Q: What are the two sequences?

A: The target is a CinA C-terminal domain-containing protein from the Terrabacteria group: MKRVVDRLCKLKKTIATMESCTGGGVANEITNIPGASEAIRFSAVTYSNEYKIKMGVPASTIDQYSVYSMETAIDMSHAISKFADSDYGIGVTGKFCKKDPANPEGRDDLVYINIYDRENQKDYGIEVHSEVTTRRKNKAKVIAAITSHLLEIVK

The starting design is a 70-residue minibinder: MSEEEKKKYFEKKRKEIIRKLEEAYAAGEDVDVFAQEYSSKEEYEFYRELFKIYRKMRREFKKRMRRLRQ

Backbone model:
Amino acid sequence: MKRVVDRLCKLKKTIATMESCTGGGVANEITNIPGASEAIRFSAVTYSNEYKIKMGVPASTIDQYSVYSMETAIDMSHAISKFADSDYGIGVTGKFCKKDPANPEGRDDLVYINIYDRENQKDYGIEVHSEVTTRRKNKAKVIAAITSHLLEIVK
Amino acid sequence: MSEEEKKKYFEKKRKEIIRKLEEAYAAGEDVDVFAQEYSSKEEYEFYRELFKIYRKMRREFKKRMRRLRQ
């Protein structure tokens, strides 16, 4: 994350996040970097459908595609970029695997991520398969995927 | 680009991505993070089927790896 924040500061560009399952973990990793206040000014944890809608996700998107969809992640990223007037927006929605004694290997639950580059009008959609493990480890996996993709996008 | 040309472009792109996924899974790599770039929510419509295929291929890979470990 340090290299991402350093590039944002050098480019004089900003980033904002609308997060659900990660609970603000993406924004937290950004703010751990010295100088991050120049790169991030606002992020939201929209832990309910109601607050995603209040923050600018169309209700029709959630109704038609589910809150657990790439379409919802896209609208979350666009809505937060517009609200924060940021150059980049990140939307994160999905579920983490639950432990299931009858199926100890678990079923994959998906986390949907969209990274929106407002200036270039580009979207980067990422699906991450969560594992049967702690929420902390699954959040770290999602954050690592976001970080690696931001290193390819922010140049 | 005409609608027919767009469809051909995305069909060709989909086939190439699927081939690379097949190669990765044949080599024993679990592709548990899958990403695509697009220019709009409308353009994402062309990728939706690819993501469905990706998820199915990964489920088949995981079943195979579970059997090999038993």

Q: Where do they meet?

A: The binder's strand pairs with the target strand running from Q121 to H129. Its second helix lies alongside, reaching the target's M70, E71, I74 and L110. All structures and binding effects here are computed, not measured.

Q: Give me a call on D32P with Q36F in the binder: keep, cut, or indifferent?

A: Cut; predicted binding worsens. Proline, in the loop before the strand, keeps the backbone hydrogen bond to target H129 but gives up the salt bridge to K141. On the strand, F36 adds packing against target M70 and G125, while binder Y38 loses its contacts with G125.

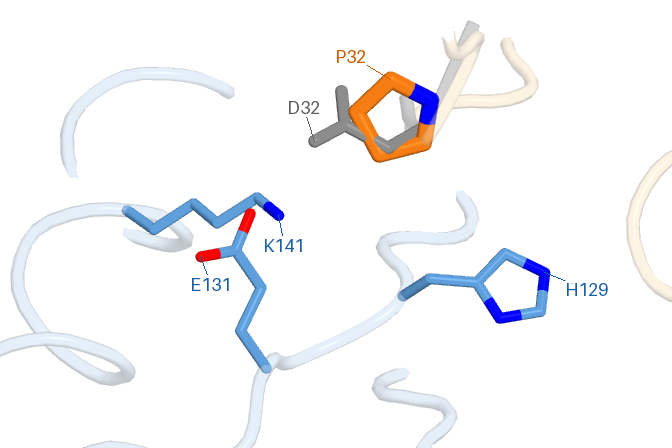
D32P near target H129, E131 and K141, with the old side chain gray, the new one orange and target residues blue. In every panel, a dashed line is a polar contact in that particular model; the discussion ignores those that don't recur across predictions.

Q: Is binding impaired by F34M, K41R and R58E?

A: Yes, severely, by prediction; no reliable complex emerges. Originally, strand residue F34 pairs with target E127, and on the helix K41 forms a salt bridge with target D75 while R58 hydrogen-bonds to H129. The damage can't be assigned to one mutation.

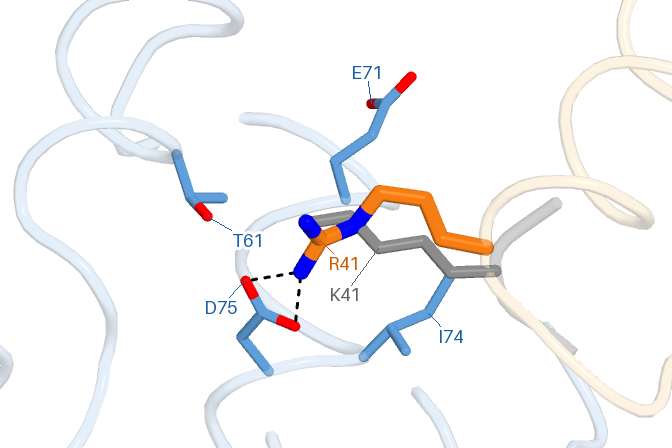
K41R with target T61, E71, I74 and D75.

Q: Are the helix mutations F51R and Y54W likely to hurt the interaction?

A: Yes, they likely hurt it. R51 leaves target M70 and forms a salt bridge with E127. W54 trades a hydrogen bond to target H129 for broader packing over L110, E127 and H129. Some strand contacts also slip, and the starting design stays ahead.

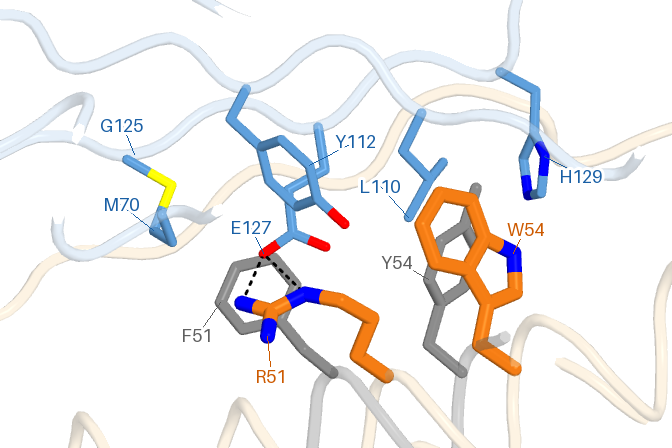
F51R and Y54W with target M70, L110, Y112, G125, E127 and H129.

Q: Do Y38F and Y54W render the binder less effective?

A: No, more effective in the predictions, and this becomes the best design so far. Without its hydroxyl, strand residue 38 loses hydrogen bonds to target N114 and G125 but still packs on I74. W54 again spreads across target L110, E127 and H129. Since tryptophan appears in both variants, F51R looks the likelier problem in the previous one.

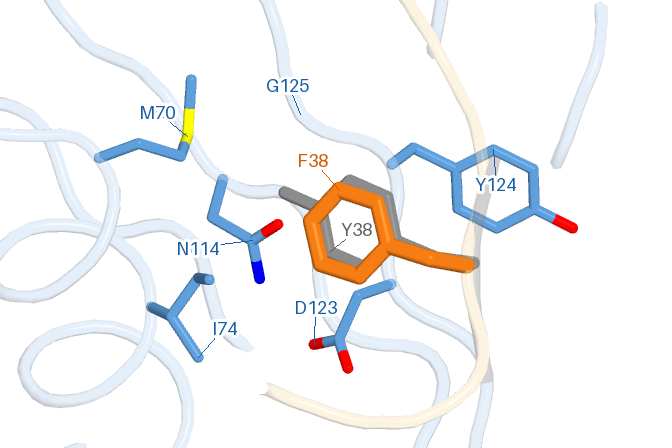
Y38F with target M70, I74, N114, D123, Y124 and G125.

Q: Keep or cut D32P, Q36F and F51L?

A: Keep; modelled binding improves, so all three carry forward. P32 again gives up the salt bridge to target K141, F36 covers M70 and G125, and L51 touches E127 as phenylalanine did. The first two fared worse earlier, so either the smaller leucine or the presence of F38 and W54 may make the difference.

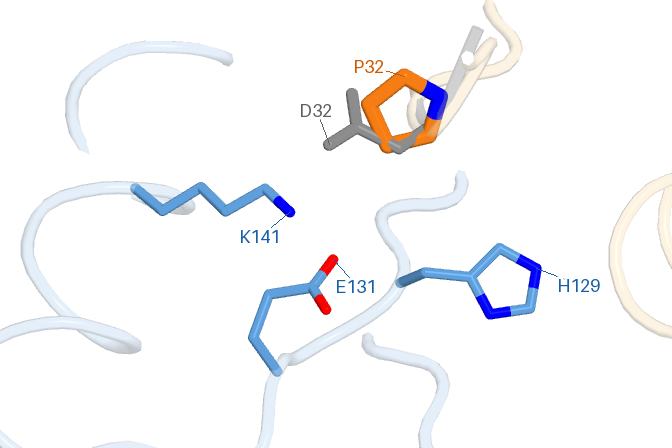
D32P with target H129, E131 and K141.

Q: Is binding impaired by L51F with K63E?

A: Yes, it is predicted to fall sharply. Either side chain at 51 touches target E127. Farther along the helix, K63 rests against target E105, whereas E63 finds no lasting contact, plausibly because like charges repel.

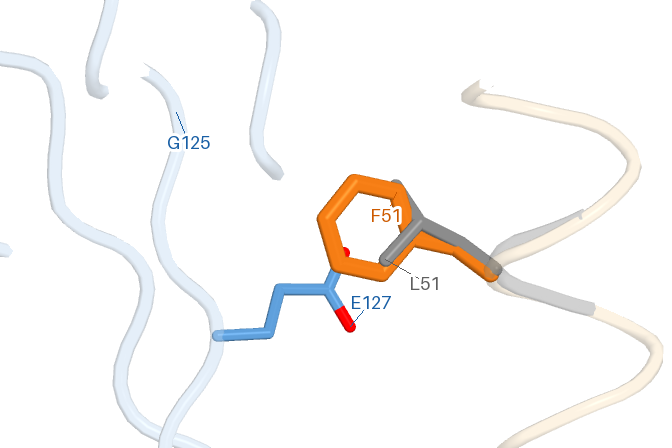
L51F with target G125 and E127.

Q: Would V33N and A35Q be expected to hurt?

A: Yes, badly. N33 still meets target V128, and Q35 reaches I126 as well as H149, but binder P32 loses its backbone bond to H129. Polar amides may fit poorly where small nonpolar strand residues meet this largely hydrophobic patch.

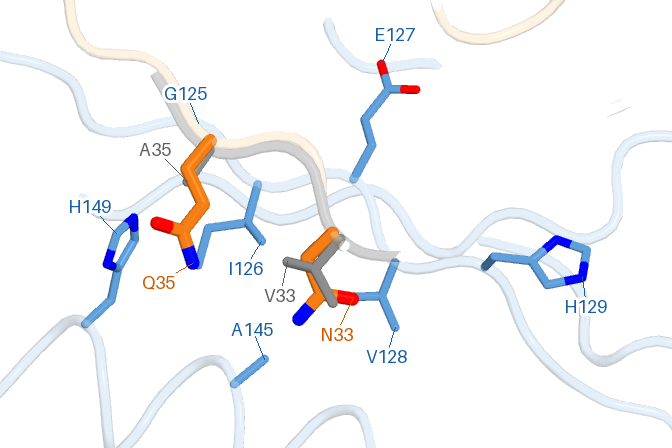
V33N and A35Q with target G125, I126, E127, V128, H129, A145 and H149.

Q: Do E37D and L51F make the binder less effective?

A: Yes, far less, as modelled. On the strand, the shorter D37 keeps the salt bridge to target K122 and the packing on Y124, and F51 still touches E127. The contacts don't explain the drop. L51F now features in two large losses, which hints that leucine fits better, though neither isolates it.

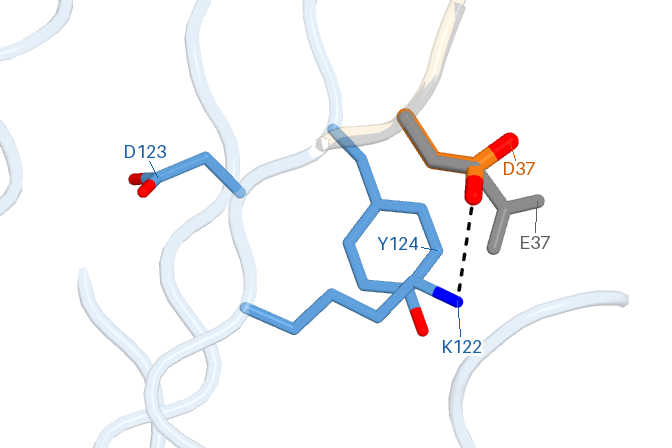
E37D with target K122, D123 and Y124.

Q: What's the call on F34L with F38L?

A: Cut; predicted binding is much worse, with no dependable pose. Both phenylalanines pair with the target strand, at E127 and D123 respectively, and F38 also packs on I74. Leucine has the same backbone groups, so side-chain shape or the binder's own fold may matter.

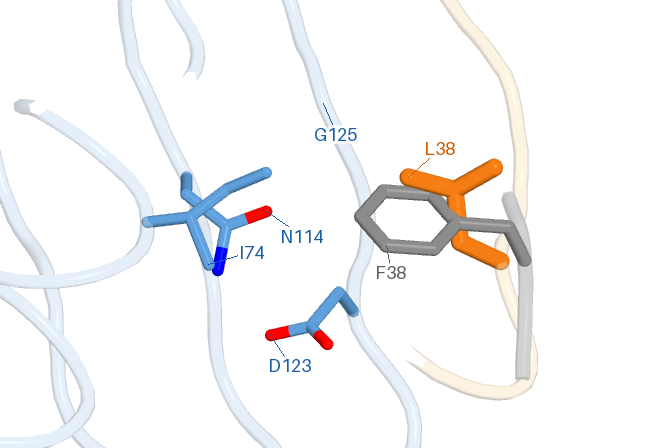
F38L with target I74, N114, D123 and G125.

Q: Is binding impaired by F34W and F36W?

A: Yes, heavily; the prediction can't place the binder with confidence. F34 and F36 hold the middle of the strand pairing, opposite target E127 and G125, with F36 also against M70. Larger rings may crowd this stretch.

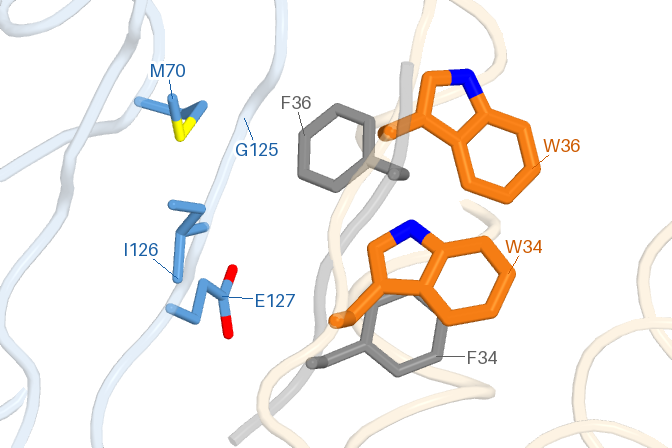
F36W and F34W with target M70, G125, I126 and E127.

Q: Are S39L and K63I likely to harm the interaction?

A: Yes, a large loss is expected, and the pose is uncertain. Binder loop residue S39 only grazes target Q121 and K122, while K63 lies against E105. Both mutations put hydrophobic groups near charged ones, a possible cost, but such light contacts explain little.

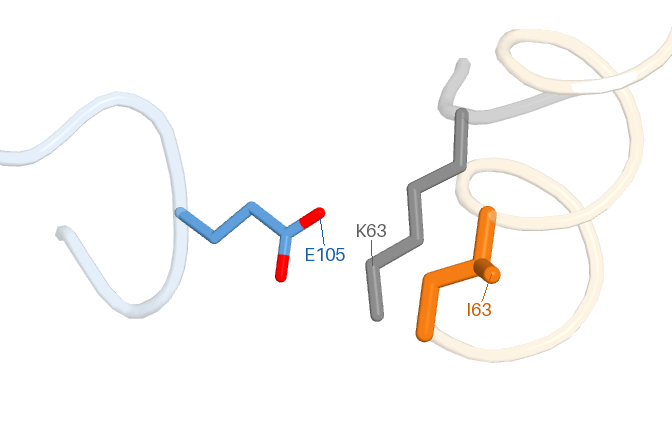
K63I near target E105, with the variant laid onto the earlier design's pose.

Q: Do F36Y, S39R and L51K leave the binder less effective?

A: Yes, much less in the predictions. Y36 keeps its backbone bond to target G125 but loses M70, and R39 brings positive charge beside target K122. K51 gains a salt bridge to E127, yet, as with arginine there, the variant falls behind.

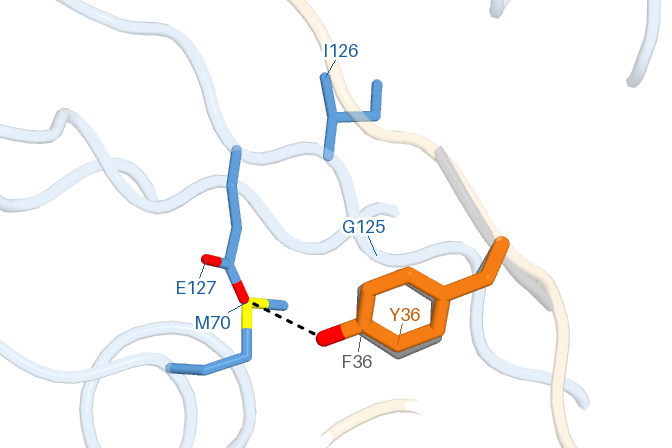
F36Y with target M70, G125, I126 and E127.

Q: Keep, cut, or indifferent on A35T with Y44R?

A: Cut; computed binding worsens. T35 adds contact with target I126. On the binder helix, Y44 packs against target M70, E71 and I74 and hydrogen-bonds to E71, whereas R44 retains only I74. A broad ring seems better suited to that surface than a flexible, charged chain.

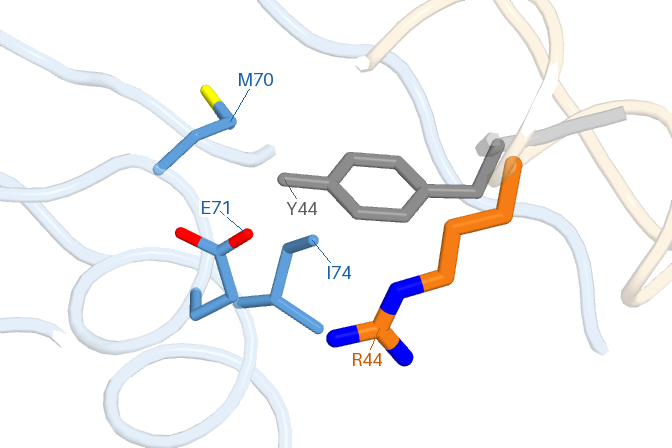
Y44R with target M70, E71 and I74.

Q: Is binding impaired by F34W, A35T and K62T?

A: Yes, greatly, by prediction, and no convincing pose remains. Threonine removes the charge that helix residue K62 uses to pair with target E131, and the other mutations alter the strand by E127 and H149. Every replacement of F34 so far accompanies an unreliable pose, though always with other mutations.

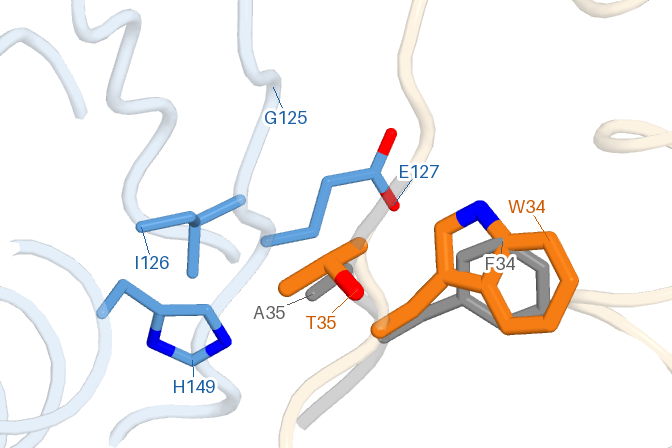
A35T and F34W with target G125, I126, E127 and H149.

Q: Should P32D and R66Y be expected to hurt?

A: No, they should help, and this variant becomes the best design so far. D32 restores the salt bridge to target K141, despite lying near the acidic E131. Near the helix's end, Y66 exchanges a salt bridge with target E105 for packing on P104, and aromatic rings often sit well against proline. Either change could supply the gain.

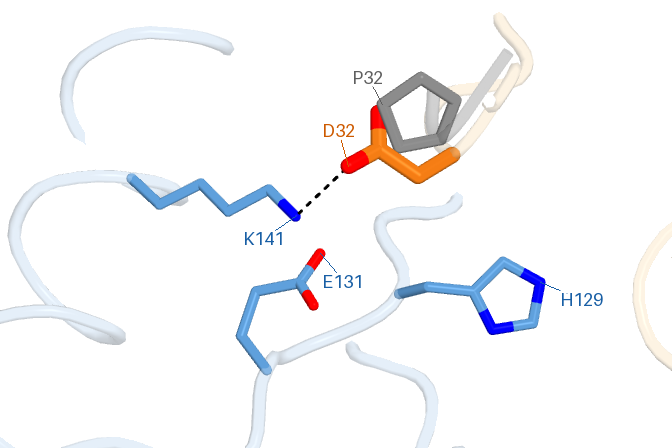
P32D with target H129, E131 and K141.

Q: Do A35S and F38A render the binder less effective?

A: No, about equally effective as modelled, and they aren't carried forward. S35 adds a hydrogen bond to target H149 and contact with I126. A38 loses packing on target I74 but keeps its backbone bond to D123. The effects may offset each other, or the ring at 38 may be dispensable.

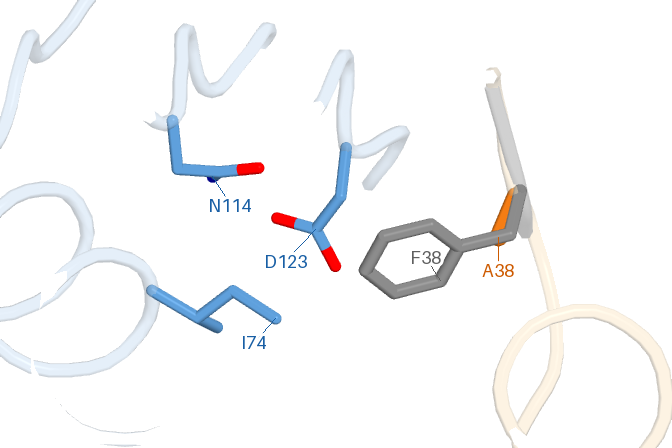
F38A with target I74, N114 and D123.

Q: Your call on D32Y with R55E?

A: Cut; predicted binding worsens greatly. Y32 loses the salt bridge to target K141, although binder D30 takes it over. On the helix, R55 pairs with target E127 and packs on L110, whereas E55 sets acid against acid. That repulsion is the likelier cause, though it isn't isolated.

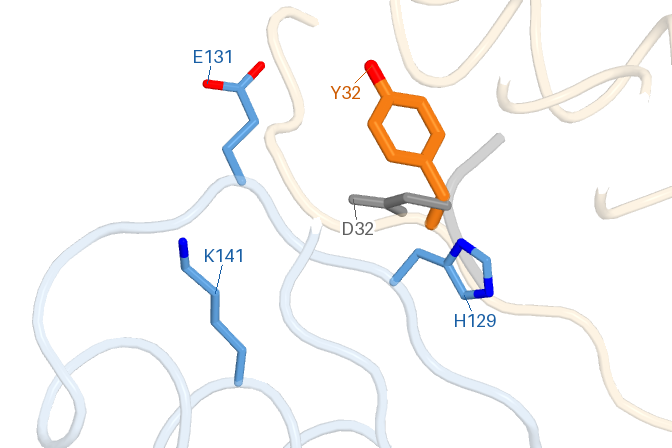
D32Y with target H129, E131 and K141.

Q: Is binding impaired by F34Y, W54S and R58Q?

A: Yes, strongly, in the predictions. Y34 preserves the backbone bond to target E127. S54 appears too small to replace tryptophan's packing on target L110, E127 and H129. Q58 still hydrogen-bonds to H129, but being neutral it loses the salt bridges to target D108 and E131.

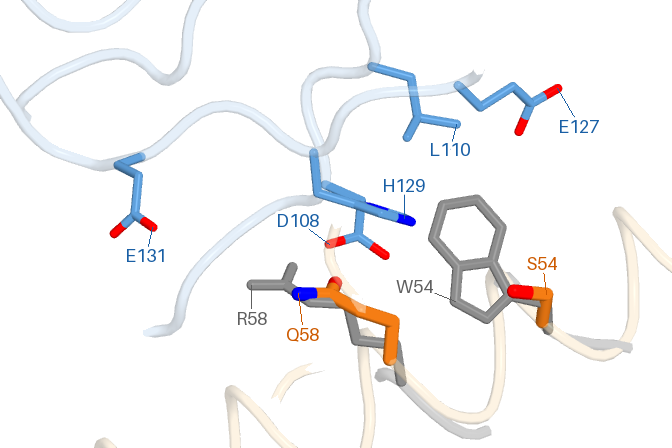
R58Q and W54S with target D108, L110, E127, H129 and E131.

Q: Which design comes out best overall?

A: The one carrying Q36F, Y38F, F51L, Y54W and R66Y, with D32 restored. It is predicted to bind far better than the start, with a confidently modelled interface.

Its sequence is: MSEEEKKKYFEKKRKEIIRKLEEAYAAGEDVDVFAFEFSSKEEYEFYRELLKIWRKMRREFKKRMYRLRQ

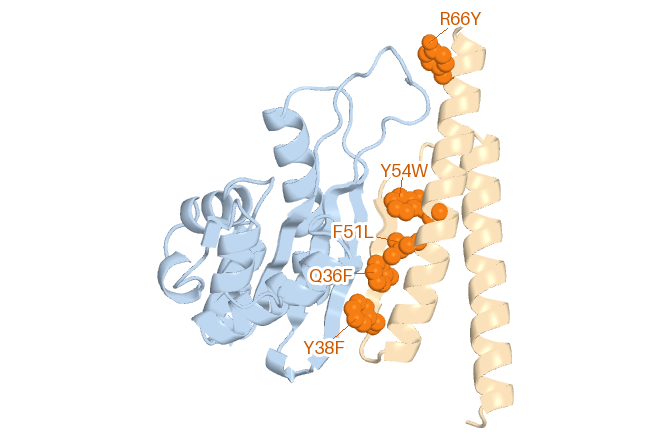
The whole final complex, with the target pale blue, the binder pale orange and side chains that differ from the start as orange spheres.

Q: What does this target want from a binder?

A: The predictions favor a strand paired with the target's, through backbone bonds from binder positions 32, 34, 36 and 38 to target H129, E127, G125 and D123. Along it they favor phenylalanine at 34 and 36, small residues at 33 and 35, and acids at 32 and 37 facing target K141 and K122. Position 38 seems more forgiving.

On the binder helix, they favor leucine at 51 and aromatic packing: Y44 on the target's M70 and I74, W54 across L110 and H129, and perhaps Y66 on P104. Positive side chains at 48, 55, 58 and 63 complement the target's acidic E71, E127, D108, E131 and E105.

They argue against acids at 55, 58 or 63, positive charges at 44 or 51, amides at 33 and 35, replacing F34 and shrinking W54. Because the mutations come in groups, each single-position preference remains an inference.